The target is a YCII-related domain-containing protein from Actinomycetes, or possibly one domain of it: MATFAVTYTYSDATTAGRDEHRPRHVEFLKSVFEEGLLVKSGPFGPEEAPGALLIIKGENKVEVETLMNRDPFHQNNLIDQREIRQWNIFFGADQN

The binder is a nanobody, numbered sequentially along its chain, and it starts as: EVQLVESGGGLVQAGGSLRLSCVASGIELGDNYNAWYRQPPGNERDWVATIYGGKINYADSVKGRFTVSRDNAKNTLYLQMNSLEPEDTATYYCWDDDNFIWGQGTLVTVSS

This is the structural model for those sequences.
Amino acid sequence: MATFAVTYTYSDATTAGRDEHRPRHVEFLKSVFEEGLLVKSGPFGPEEAPGALLIIKGENKVEVETLMNRDPFHQNNLIDQREIRQWNIFFGADQN
Amino acid sequence: EVQLVESGGGLVQAGGSLRLSCVASGIELGDNYNAWYRQPPGNERDWVATIYGGKINYADSVKGRFTVSRDNAKNTLYLQMNSLEPEDTATYYCWDDDNFIWGQGTLVTVSS
Repeated sequence: MATFAVTYTYSDATTAGRDEHRPRHVEFLKSVFEEGLLVKSGPFGPEEAPGALLIIKGENKVEVETLMNRDPFHQNNLIDQREIRQWNIFFGADQN
Repeated sequence: EVQLVESGGGLVQAGGSLRLSCVASGIELGDNYNAWYRQPPGNERDWVATIYGGKINYADSVKGRFTVSRDNAKNTLYLQMNSLEPEDTATYYCWDDDNFIWGQGTLVTVSS
């Protein structure tokens, strides 16, 4: 099972929509975490361009895409750009 | 122990005002994503207002009536609610997104 860096870029136009859908988004993330597939996640700080980083385990990029398509932020067109890239950890690797 | 504790709820007449407080312990609110949500009886939790750093956003239904603020010296999030309407009746929760934590809620009842 590989590790993927998923980055979200948000526009200011979707801030209210993201706030509105946040409980569902958090529920989705909790479910992925309980499945053992979400390692870490969080929004970038307020001084950064709006966005988030999610560290996700999966077999391949297509499977991670399919999983992340369930995110209510994605389903409601609240993400300006989503990038999914396999991430090879040299330092700080988790063992499960 | 990490906690958010809301207070200030109660019964108020339509047109009245209340100020809710959410005191954080075990974490520093700082510049975190903090928000107020509300859950009307028998309904889902609805977003009310967000403060994240210097950015503030409100749901359309409360714009101009509600004001969110944060006092980092007191580690407290506030919601000033003016011109209250019966449809504002709900349990109000504060939220810290950085720690994925809800408060216990405080009940606001607005009578006509």

The site on the target spans a helical stretch from Thr15 to Lys30, the strand residue Pro43, and a loop of Phe44, Gly45 and Pro46. All structures and binding effects here come from computation, and none is measured in a laboratory. Each design is built on the best so far, the incumbent, and compared with it.

The starting design has no reliable placement on the target, so its Asp31, in CDR1, has no known partner. Is D31W likely to hurt the interaction? No, predicted binding stays about the same. Trp31 rests against the target's Pro46, but this contact apparently adds little, and the starting design remains the incumbent.

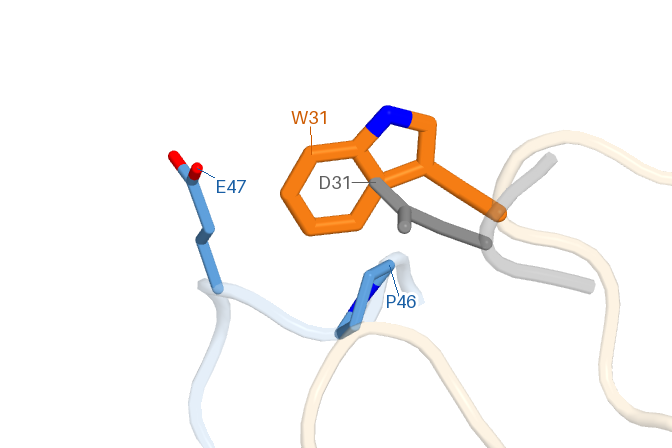
D31W beside the target's Pro46 and Glu47, with the old side chain gray, the new one orange and target residues blue. Throughout, dashed lines are the polar contacts of just the one model drawn; some don't hold up in repeat predictions, and the text doesn't count them.

The binder's Asp98, in CDR3, likewise has no known partner. Does binding get worse or better with D98K? Much better, the prediction says, and this design becomes the incumbent. Lys98 makes no lasting contact with the target, so contacts do not explain the gain. Reversing one charge in a run of aspartates may ease repulsion within the loop or with the target's acidic residues.

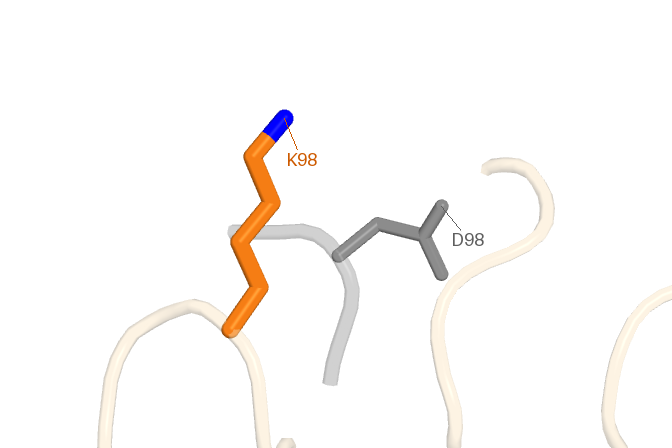
D98K, with no target residue near enough to draw.

The binder's Trp95, in CDR3, lies against Pro23 and Val26 of the target helix. What does W95D do to binding? It weakens predicted binding, so Trp95 stays. Asp95 finds no stable partner, and the binder's Phe100 also loses the target's Glu27 and Lys30. A small, charged side chain probably cannot cover this nonpolar patch or support its neighbor as the broad indole ring does.

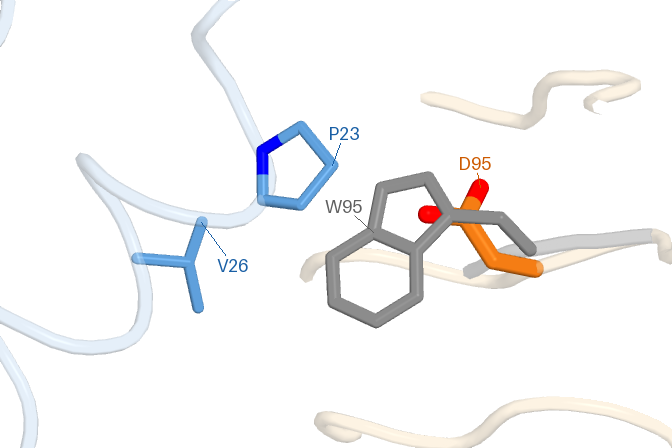
W95D with the target's Pro23 and Val26.

In CDR1, the binder's Tyr33 leans on the target's Arg22 and Pro43. Does Y33L loosen the binder's hold? No, the modelled hold is about the same, and the incumbent keeps Tyr33. Leu33 retains Arg22 but not Pro43, while the binder's Trp95 loses Pro23 and its Phe100 loses Glu27 and Lys30. Why these losses cost so little is unclear, though leucine may preserve enough nonpolar packing.

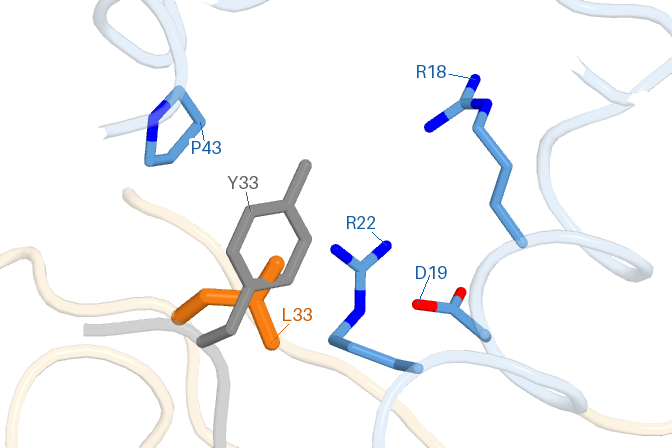
Y33L with the target's Arg18, Asp19, Arg22 and Pro43.

The binder's Phe100, in CDR3, sits against the target's Val26, Glu27 and Lys30. Would F100H be worth keeping? No, predicted binding declines sharply. His100 reaches only Val26. Glutamate and lysine have nonpolar stems beneath their charged tips, and a phenyl ring probably covers these better than the smaller, more polar imidazole.

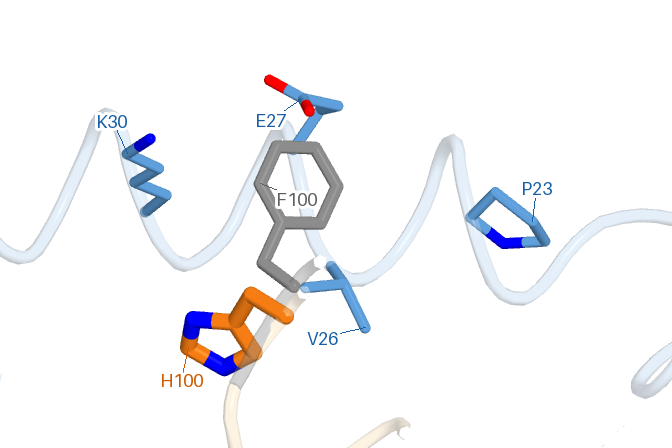
F100H with the target's Pro23, Val26, Glu27 and Lys30.

In CDR2, the binder's Tyr52 lies along the target's Pro43, Gly45 and Pro46 and hydrogen-bonds to the backbone of Phe44. Can Y52M be regarded as beneficial? No, it is predicted to be highly detrimental and is dropped. The binder no longer has a dependable placement. Methionine offers neither a flat ring nor a hydroxyl, which suggests that tyrosine anchors this loop through shape and hydrogen bonding.

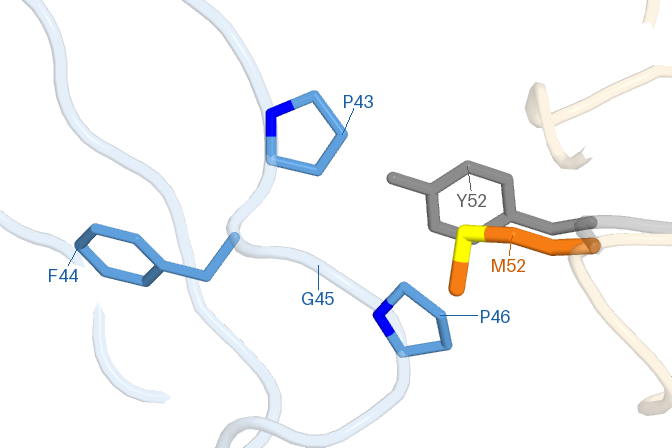
Y52M with the target's Pro43, Phe44, Gly45 and Pro46.

Next door, the binder's Gly53 just grazes the target's Pro46. Is G53R likely to harm the interaction? Yes, predicted binding suffers badly, and Gly53 stays. The placement again becomes uncertain. Arginine may be too bulky here, or the CDR2 turn may need a backbone shape that glycine adopts most easily.

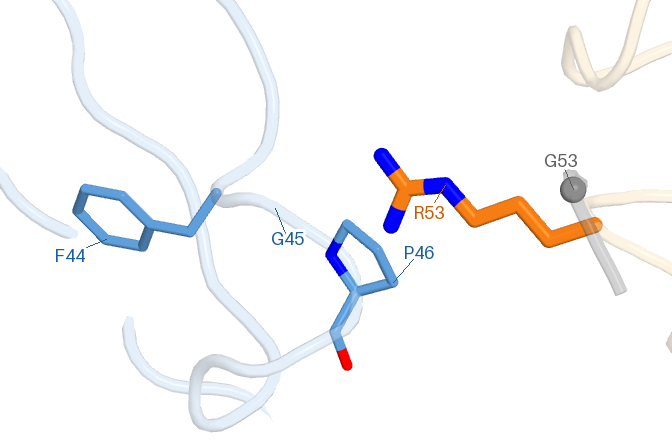
G53R with the target's Phe44, Gly45 and Pro46.

The binder's Asn57, also in CDR2, rests on the target's Thr15. Is binding worse or better with N57S? Worse, according to the prediction, so the incumbent stands. Ser57 gives up Thr15 and hydrogen-bonds to the target's Asp19. In this setting, the new bond apparently does not repay the lost packing.

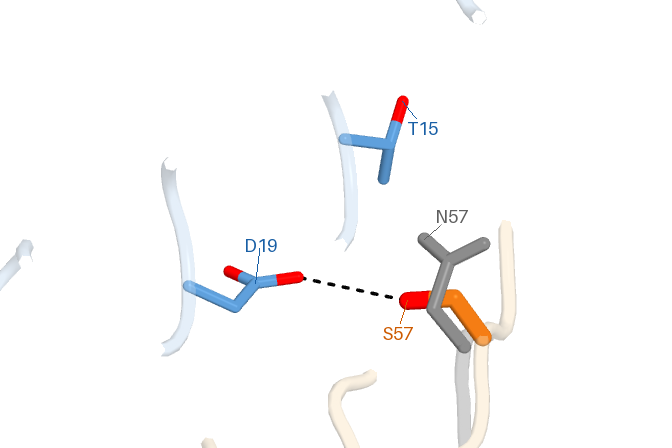
N57S with the target's Thr15 and Asp19.

Lys55, in the binder's CDR2, hydrogen-bonds to the backbone of the target's Pro46. What does K55H do? It weakens computed binding and is set aside. His55 keeps that bond, but the binder's Tyr52 slips off the target's Gly45. The stiffer ring may disturb the fit between the loops, and losing a positive charge near the target's Glu48 could also matter.

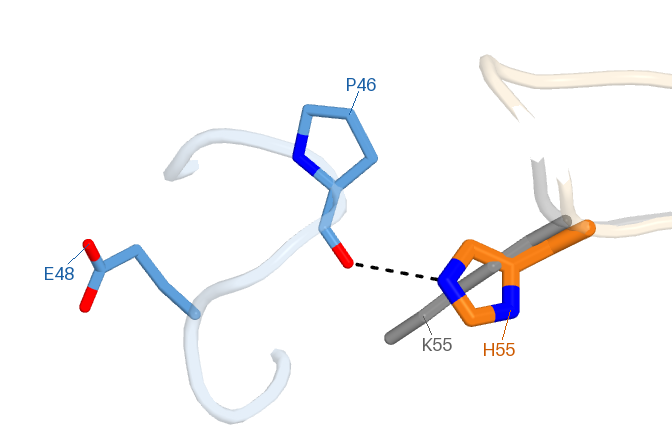
K55H with the target's Pro46 and Glu48.

The binder's Asn32, in CDR1, has no consistent contact with the target. Does N32S reduce the binder's hold? No, the predicted hold becomes firmer, and N32S joins D98K in the incumbent. Ser32 has no consistent contact either, so the effect is presumably indirect, perhaps through the shape of the loop that presents Tyr33.

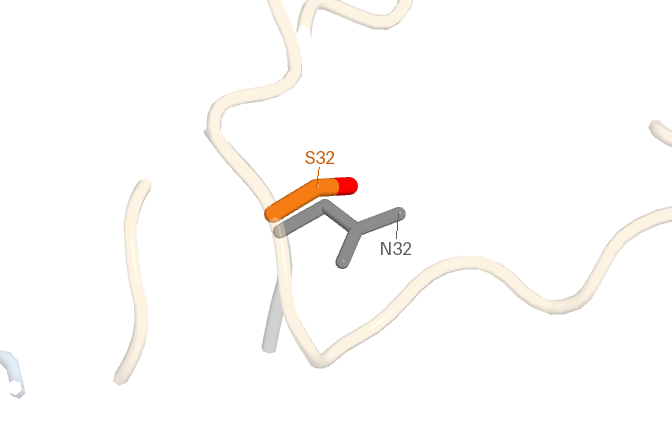
N32S, with no target residue close enough to show.

In CDR3, the binder's Asp97 presses against the target's Arg22. Would D97A be worth adopting? Yes, predicted binding improves, and the incumbent now carries N32S+D97A+D98K. Ala97 only brushes Arg22 and Val26. Aspartate beside arginine looks attractive, but the modelled pair forms no salt bridge, so removing the charge may spare the cost of stripping away its water.

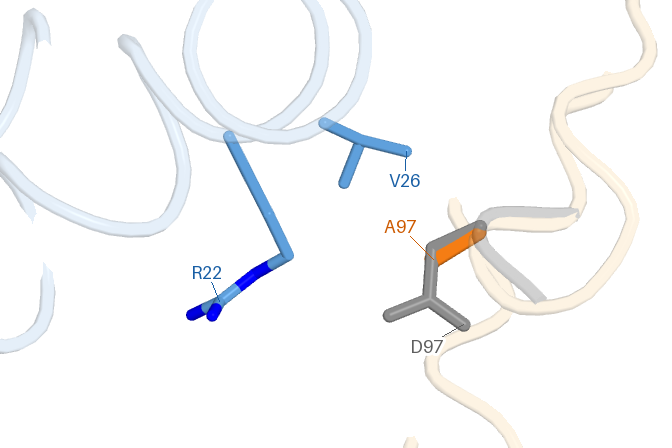
D97A with the target's Arg22 and Val26.

In this incumbent, the binder's Asn57 still rests on the target's Thr15. Can N57S be regarded as beneficial here? No, it is predicted to be inconsequential, and Asn57 stays. Ser57 again trades Thr15 for a hydrogen bond to Asp19. The same exchange carried a penalty earlier, so its cost seems to depend on the rest of the binder.

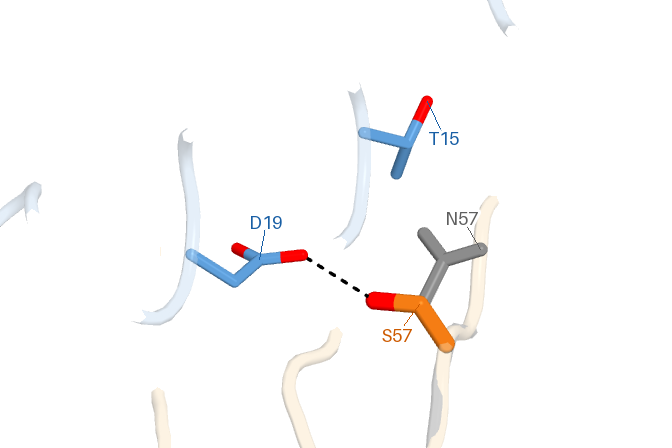
N57S on the updated incumbent, with the target's Thr15 and Asp19.

The binder's Tyr33 still meets the target's Arg22 and Pro43. Is Y33N likely to hurt the interaction? Yes, severely in the prediction, and it is discarded. Asn33 keeps only Arg22. Leucine did the same without penalty, albeit on an earlier incumbent, so losing Pro43 is unlikely to be the whole explanation. The position probably needs nonpolar bulk, which asparagine lacks.

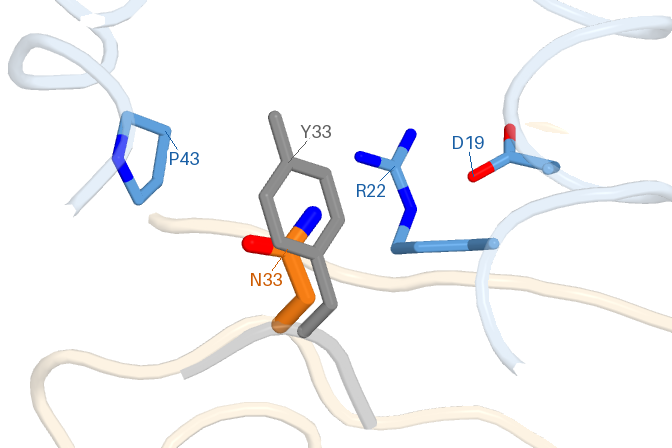
Y33N with the target's Asp19, Arg22 and Pro43.

Y33R replaces the same tyrosine, and its packing against Arg22 and Pro43, with a long, charged side chain. Does binding get worse or better? Much worse, by prediction, so Tyr33 remains. Arg33 touches the target's Arg22, bringing positive charges together, and the binder's Tyr52 loses its bond to Phe44 along with its packing on Gly45 and Pro46. Repulsion plausibly shifts the binder and unseats that anchor.

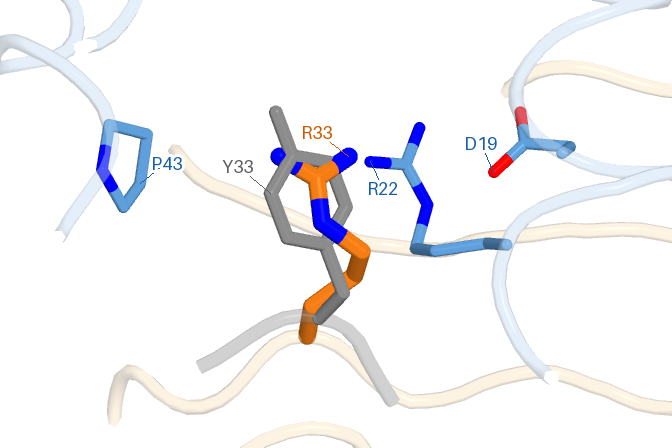
Y33R with the target's Asp19, Arg22 and Pro43.

The binder's Asn34, in CDR1, makes no sustained contact with the target. What does N34T do to binding? Nothing notable: predicted binding holds steady, and the incumbent is unchanged. Thr34 also stays out of contact, which may be why one small polar residue can stand in for another.

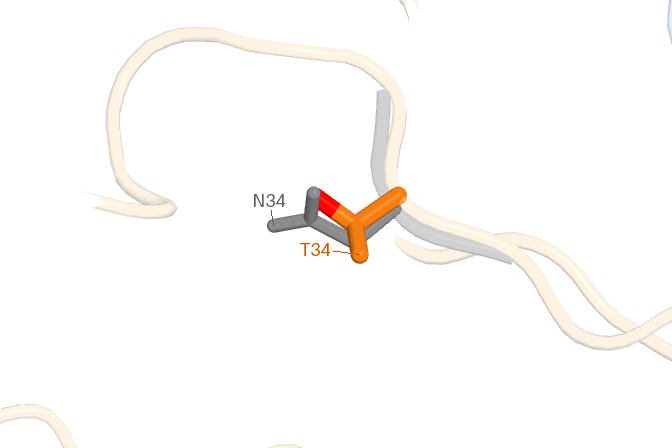
N34T, with no target residue within drawing range.

In CDR2, the binder's Thr50 sits against the target's Asp19 and hydrogen-bonds to it. Does T50K lessen the binder's hold? Yes, the predicted hold is greatly reduced, and Thr50 stays. Lys50 forms a salt bridge with Asp19 but comes close to the target's positive Arg22. The binder's Tyr33 gains hydrogen bonds to Asp19 and Arg22 while losing Pro43, its Phe100 loses Lys30, and its Asp46 nears the target's like-charged Glu20. Repulsion and disrupted packing probably outweigh the new bonds.

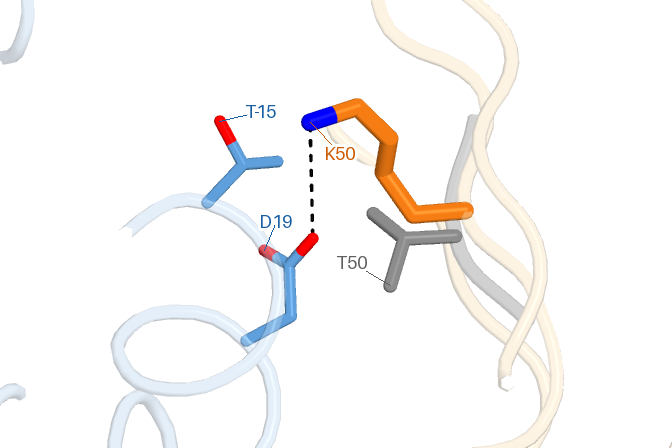
T50K with the target's Thr15 and Asp19.

The best design overall is N32S+D97A+D98K, with a confidently modelled interface and far better predicted binding than the start: EVQLVESGGGLVQAGGSLRLSCVASGIELGDSYNAWYRQPPGNERDWVATIYGGKINYADSVKGRFTVSRDNAKNTLYLQMNSLEPEDTATYYCWDAKNFIWGQGTLVTVSS

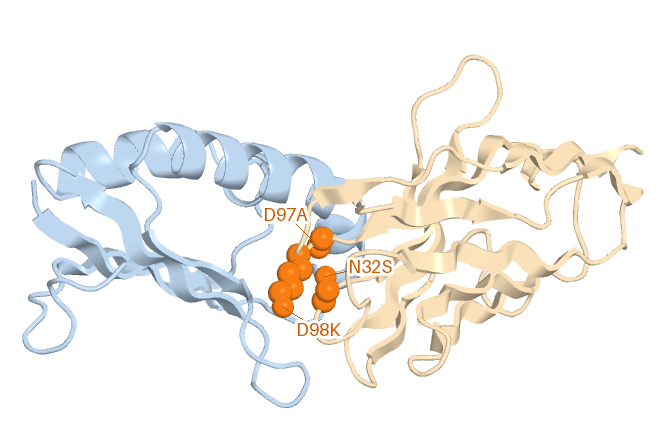
The whole final complex, with the target pale blue, the binder pale orange and the side chains that differ from the start as orange spheres.

For this target, the predictions favor large nonpolar rings against the helix, with the binder's Trp95 on Arg22, Pro23 and Val26 and its Phe100 on Val26, Glu27 and Lys30. Untested framework residues add to this face: Trp47 meets Ala16, Asp19 and Glu20, Trp102 and Tyr37 meet Pro23, and Tyr37 also bonds to the Asp19 backbone. At the target's loop, they favor the binder's Tyr52, with Gly53 and Lys55 beside it. Binder position 33 appears to need nonpolar bulk against Arg22, and position 50 a small, neutral hydrogen-bonding partner for Asp19. Asn57 does at least as well as serine.

The predicted gains come from Ser32, Ala97 and Lys98, which have little or no target contact, and the latter pair both remove negative charge from CDR3. The predictions argue against replacing the contacting rings with smaller polar residues, putting bulk at position 53, or placing a positive charge at position 33 or 50 near the target's Arg22, even when it brings a salt bridge.